Substitutions in a nanobody against a Salmonella DUF1076 domain-containing protein

Target sequence: MPITLDIPTNGVFVKVSSQSDICCLFDKEAFLNLVCQGLEHPLSREPICMGMIVRKSECFFNTERDKFTLK

Starting nanobody, numbered sequentially along the chain: QVQLQESGGGLVQPGGSLRLSCSASGSISSFLFMGWYRQALGKQRELVANINFGGRTYYIDSVKGRFTISRDNAKNMVYLQMNSLKPEDTAVYFCNALDLEDDGSYDVDDYWGQGTQVTVSS

All structures and binding effects described here came from computational prediction, not from experiments.

The first variant combined R to F at position 56, E to S at position 101 and G to R at position 104, and predicted binding was improved. In CDR2, R56 had rested against target G38, while F56 also covered Q37, plausibly a benefit of its flat ring. In CDR3, S101 kept a backbone hydrogen bond to target K28, and R104 traded one to target N10 for packing against T9. No single substitution could be credited, and all three entered the template.

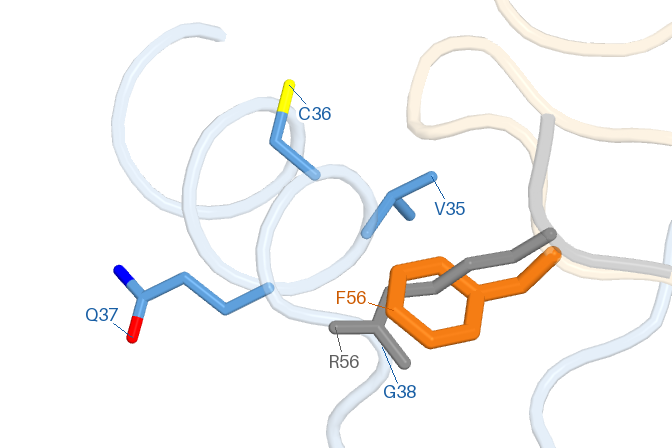
R to F at position 56 beside target V35, C36, Q37 and G38, with the old side chain gray, the new one orange and target residues blue. Throughout, dashed lines are the polar contacts of just the one model drawn; the text goes by what most predictions agree on, which may be fewer bonds.

With F to L at position 33 and G to D at position 35, both in CDR1, predicted binding was much weaker. F33 had lain against target I48, C49, M50 and I53, and G35 had grazed M50. The variant could not be placed reliably, but shrinking the ring and adding a charge may both have suited this largely hydrophobic patch poorly.

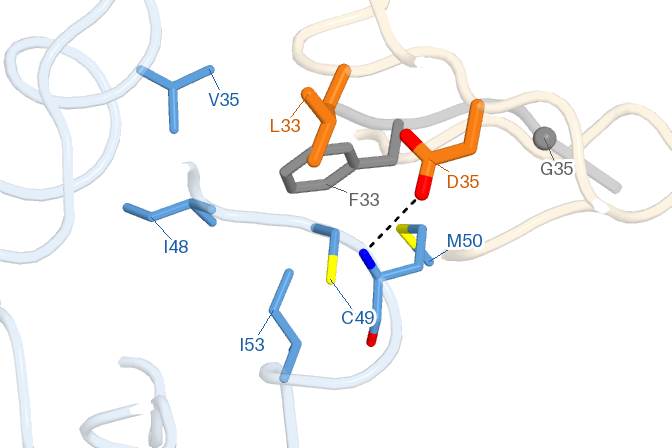
F to L at position 33 and G to D at position 35, near target I48, M50 and I53.

Y to L at position 58, L to R at position 98 and D to P at position 107 greatly reduced predicted binding. Y58 had packed against target P47 and C49, L98 against M50, I53 and R55, and D107 had hydrogen-bonded to S57. No dependable complex emerged. One possible cause was the positive charge placed at 98, next to target R55.

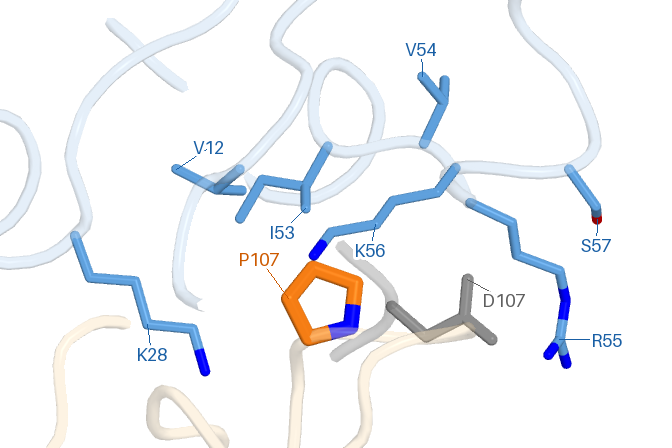
D to P at position 107, with target R55, K56 and S57.

The next variant carried N to M at position 52, F to V at position 53 and Y to H at position 106. Predicted binding was essentially unchanged, so the template was kept. M52 still met target V35, while the smaller V53 only brushed target L32 and C36, where F53 had packed. H106 preserved the tyrosine's contacts with target G11, F13 and L25, and hydrogen-bonded to the backbone of G11 instead of P8.

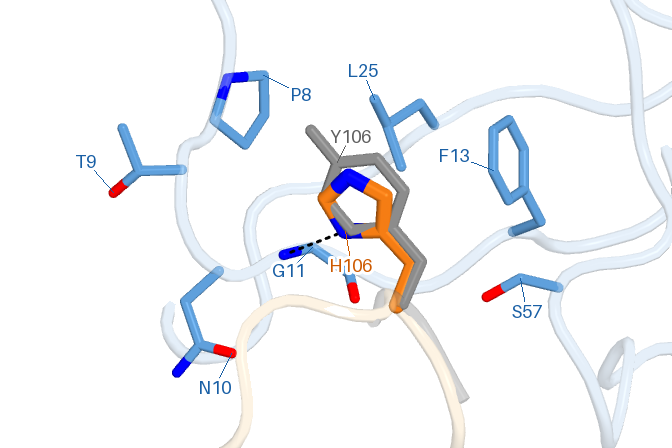
Y to H at position 106, with target P8, G11, F13 and L25.

Predicted affinity fell sharply with G to L at position 54, Y to M at position 58 and L to D at position 98. G54 had lain at the edge of target C36, and Y58 against P47 and C49. Without a trustworthy pose the cause was uncertain, though an aspartate at 98 would be costly to bury against target M50 and I53, even with R55 nearby.

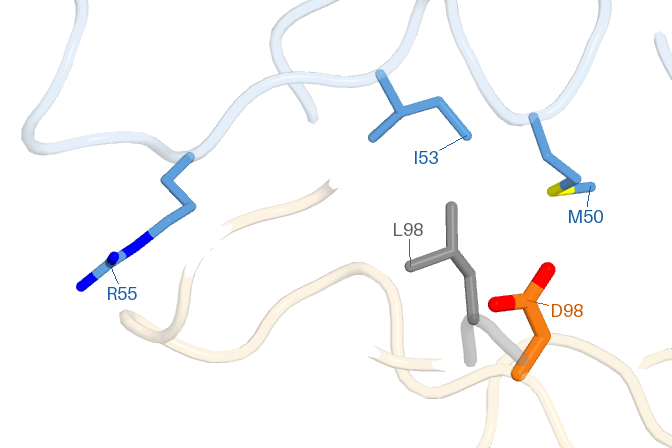
L to D at position 98, with target M50, I53 and R55.

V to D at position 108 together with D to W at position 110 was predicted to impair binding. V108 had packed against target I53 and R55 and paired with the R55 backbone, whereas D108 made only glancing contacts. W110 lay against the same two target residues but could not form the salt bridge D110 had made with R55. The extra packing apparently did not repay these losses.

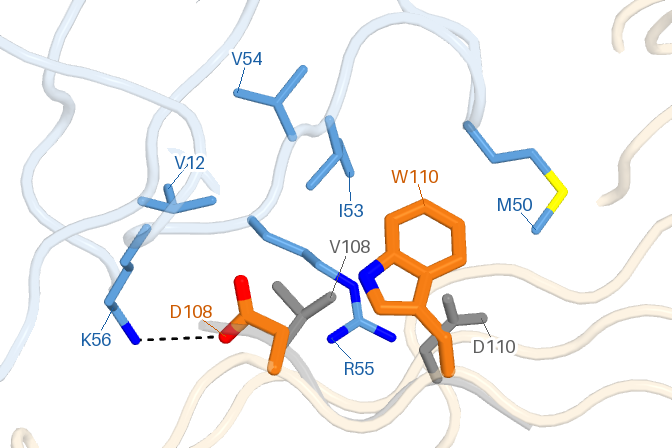
V to D at position 108 and D to W at position 110, near target I53, V54 and R55.

After L to T at position 32, F to R at position 33 and Y to R at position 106, predicted binding was far weaker, with no credible pose. Binder L32 had touched target F31 and V35, beside the patch covered by F33, and Y106 had touched target F13 and L25. All three sites became more polar, and the charge facing target M50 and I53 from position 33 was a likely problem.

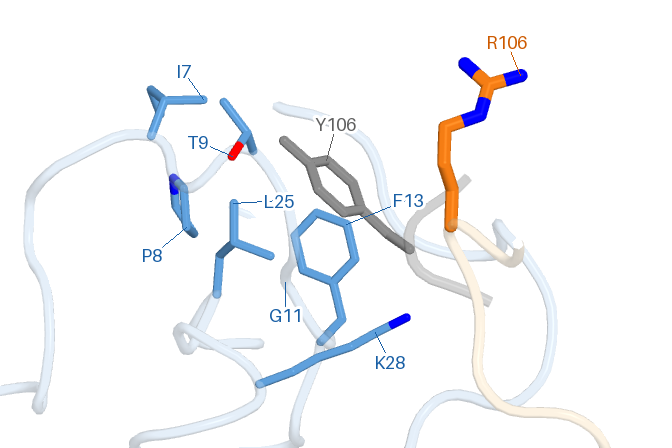
Y to R at position 106, with the variant laid onto the template's pose near target P8, F13 and L25.

Pairing F to N at position 53 with L to Y at position 98 decreased predicted affinity. N53 lost the ring's packing on target L32 and hardly reached C36. Y98 still met target M50 and I53 but no longer R55. Since valine at 53 had been tolerated with little contact, the polarity of asparagine or the bulk of tyrosine may have been responsible.

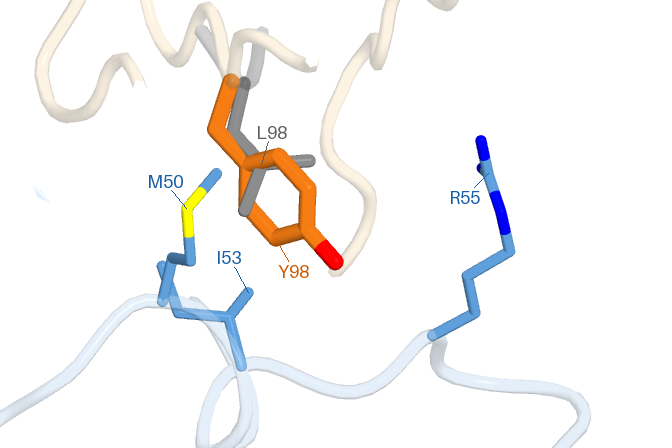
L to Y at position 98, with target M50, I53 and R55.

S to M at position 101 and D to S at position 107 left predicted binding about the same, and neither was kept. Unlike S101, which had bonded to target K28, M101 made no consistent contact. S107 gave up the contacts with target K56 and S57 and formed a backbone hydrogen bond to K28. This part of CDR3 seemed able to exchange one polar contact for another.

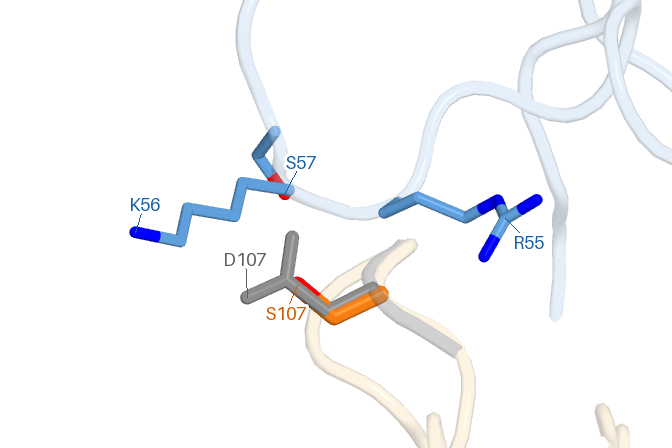
D to S at position 107, with target R55, K56 and S57.

For L to I at position 98, S to D at position 105 and Y to K at position 106, predicted binding was again effectively unchanged, and the template stayed. I98 retained the packing on target M50 and I53, and position 105 had no stable contact before or after. K106 lost the tyrosine's contacts with target P8, G11, F13 and L25 and made a backbone hydrogen bond to K28. Despite its many neighbors, the ring appeared dispensable.

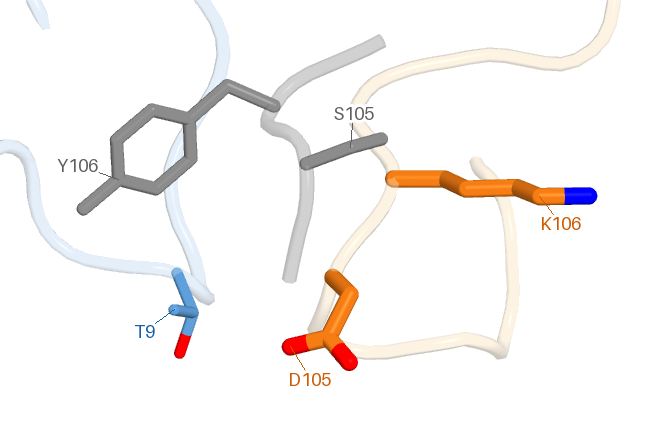
Y to K at position 106 and S to D at position 105 near target T9, with the old binder laid onto the new pose.

A variant with F to K at position 33, M to F at position 34 and D to N at position 107 showed a large drop in predicted affinity and had no reliable binding mode. Lysine replaced the ring that had covered target I48, M50 and I53. M34 had scarcely reached the target, and this position usually points into the nanobody core, where phenylalanine might disturb CDR1. Losing D107 was a weaker suspect, as serine had been tolerated there.

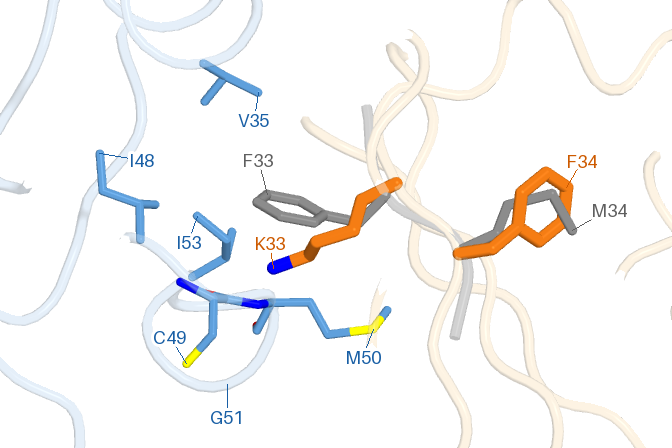
F to K at position 33 and M to F at position 34, with the variant laid onto the template's pose near target I48, M50 and I53.

N to F at position 52, L to Y at position 98 and R to G at position 104 were predicted to impair binding severely. N52 had contacted target V35 and R104 target T9, and the new complex was too uncertain to interpret. Glycine merely restored the starting residue, so crowding by two new rings around target V35 and M50 seemed a likelier explanation.

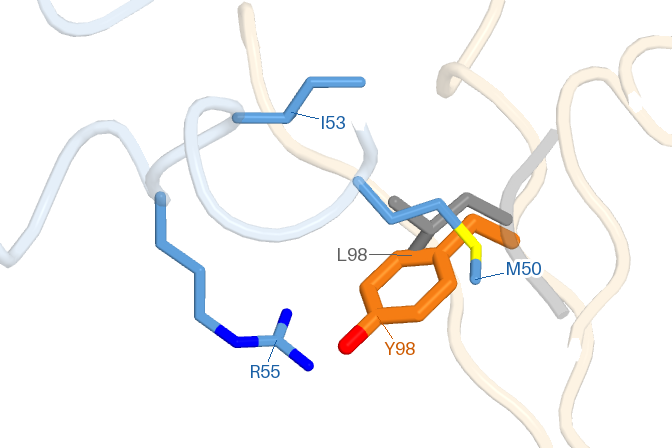
L to Y at position 98, beside target M50, I53 and R55.

Predicted binding was greatly reduced by N to G at position 50 with S to E at position 101, and no convincing pose remained. N50 in CDR2 had both packed against target M50 and hydrogen-bonded to its backbone. Because the starting design had bound in the model with E101, removal of the asparagine side chain was the more probable cause.

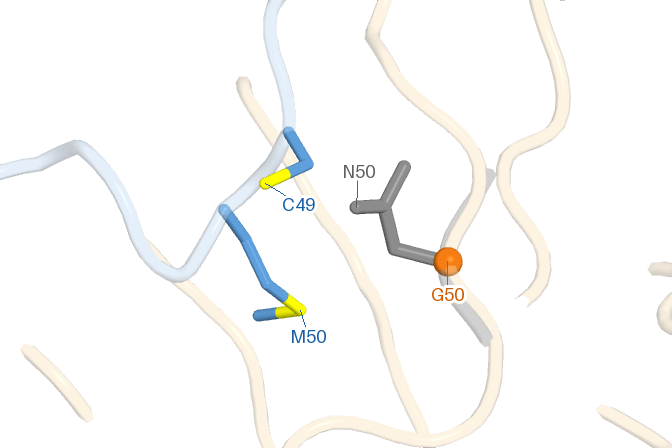
N to G at position 50, with the variant laid onto the template's pose beside target C49 and M50.

F to I at position 33 plus G to W at position 54 made predicted binding much weaker. The variant had no well-defined placement. Isoleucine is hydrophobic but may not have matched the ring's reach across target I48, C49, M50 and I53, and tryptophan may have lacked room near target C36.

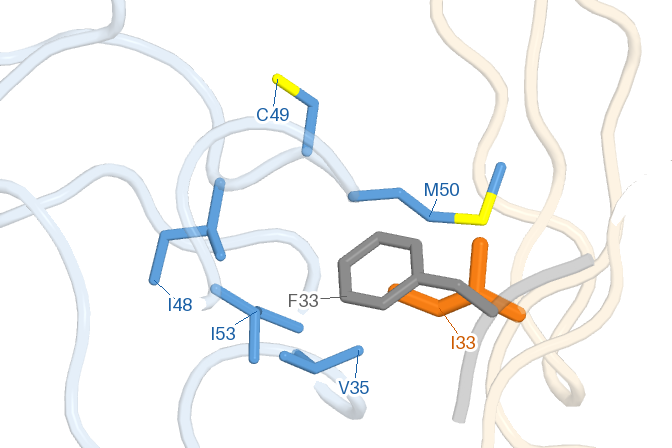
F to I at position 33, with target V35, I48, M50 and I53.

With N to E at position 50 and R to T at position 104, predicted affinity decreased steeply. E50 still hydrogen-bonded to the target M50 backbone, but framework L47 lost its packing against target C49 and M50. T104 only skimmed target T9, where R104 had packed. A longer, charged side chain at 50 may have disrupted the close fit even while keeping its hydrogen bond.

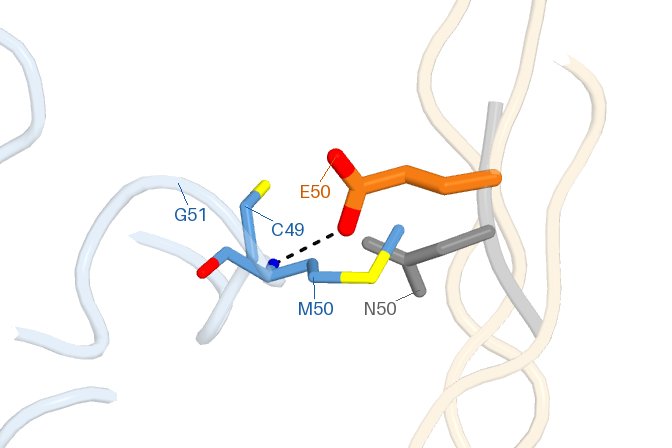
N to E at position 50, with target C49, M50 and G51.

F to I at position 53 and D to T at position 103 improved predicted binding, and this variant became the template. I53 packed against target L32 and C36 as the ring had, while position 103 stayed peripheral. Binder L32 and L100 both gained contact with target L32, hinting at a closer fit on that helix, though the two substitutions were not separated. Hydrogen bonds from binder Y37 and N96 to target R55 disappeared, so they were apparently not essential.

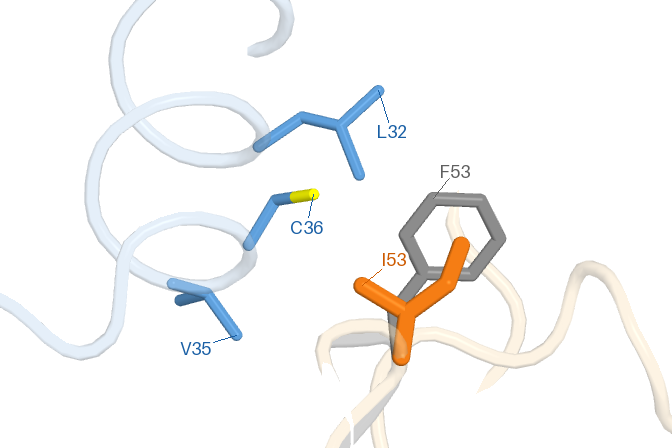
F to I at position 53, with target L32, V35 and C36.

G to N at position 54 with S to T at position 105 gave weaker predicted binding. N54 reached target C36 and hydrogen-bonded to its backbone, but neighboring I53 lost its packing on target L32 and C36. T105 lacked the backbone hydrogen bond that S105 made to target K28 in this template. The new bond at 54 may have come at the cost of shifting CDR2.

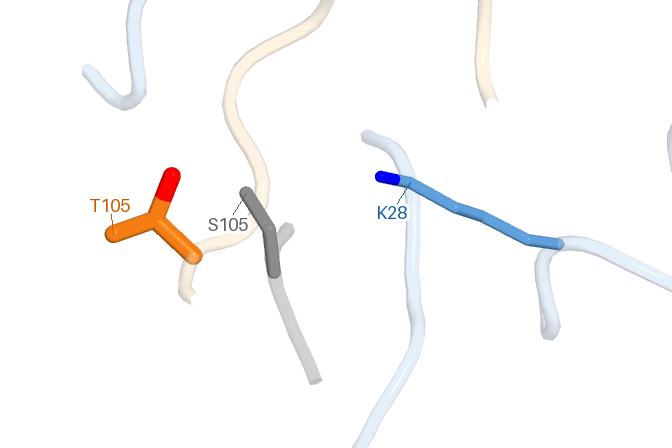
S to T at position 105, beside target K28.

Combining F to W at position 33, L to I at position 100 and R to K at position 104 reduced predicted binding greatly. W33 kept the phenylalanine's contacts and added target F31, I100 added target V12, and position 104 remained marginal. However, binder Y37 came away from target M50, and binder I53 from target L32 and C36. The larger ring may have propped the surfaces apart.

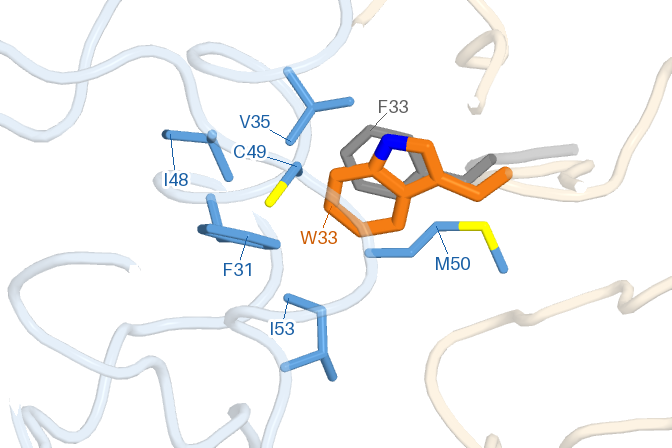
F to W at position 33, with target F31, V35, I48, M50 and I53.

The best design overall carried F to I at position 53, R to F at position 56, E to S at position 101, D to T at position 103 and G to R at position 104. Its predicted binding was much stronger than that of the starting nanobody, and its interface was modelled with confidence.

Final sequence: QVQLQESGGGLVQPGGSLRLSCSASGSISSFLFMGWYRQALGKQRELVANINIGGFTYYIDSVKGRFTISRDNAKNMVYLQMNSLKPEDTAVYFCNALDLSDTRSYDVDDYWGQGTQVTVSS

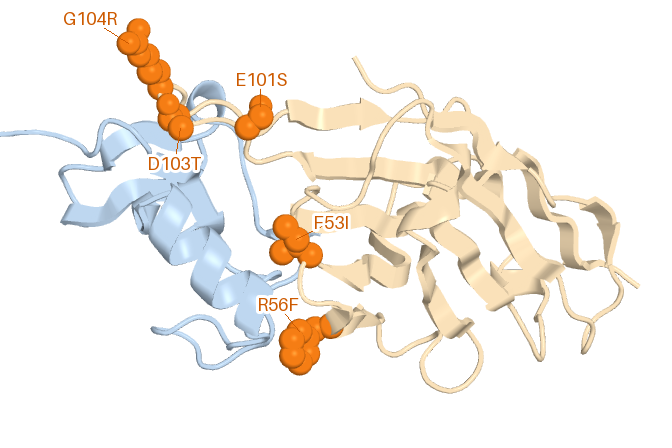
The final complex, with the target pale blue, the binder pale orange and side chains that differ from the start shown as orange spheres.

The predictions favored a closely fitted hydrophobic center over target I48, C49, M50 and I53. On the binder, that meant phenylalanine at 33, leucine or isoleucine at 98, and asparagine at 50 to bond with the target M50 backbone, supported by Y37, L47 and Y58. Along the target's L32 to G38 stretch, they favored nonpolar binder residues: L32, I53, F56 and L100, with glycine left at 54. Near target I53 and R55, the preferred pair was a hydrophobic V108 and an acidic D110. CDR3 positions 101 and 105 to 107 appeared more forgiving.

The changes to avoid were replacing F33 or N50, putting a charge or a ring at 98, and adding a side chain at 54. Every such variant had weaker predicted binding, although each also carried other substitutions. Extra contacts at one position were not favored when they came with lost packing next door.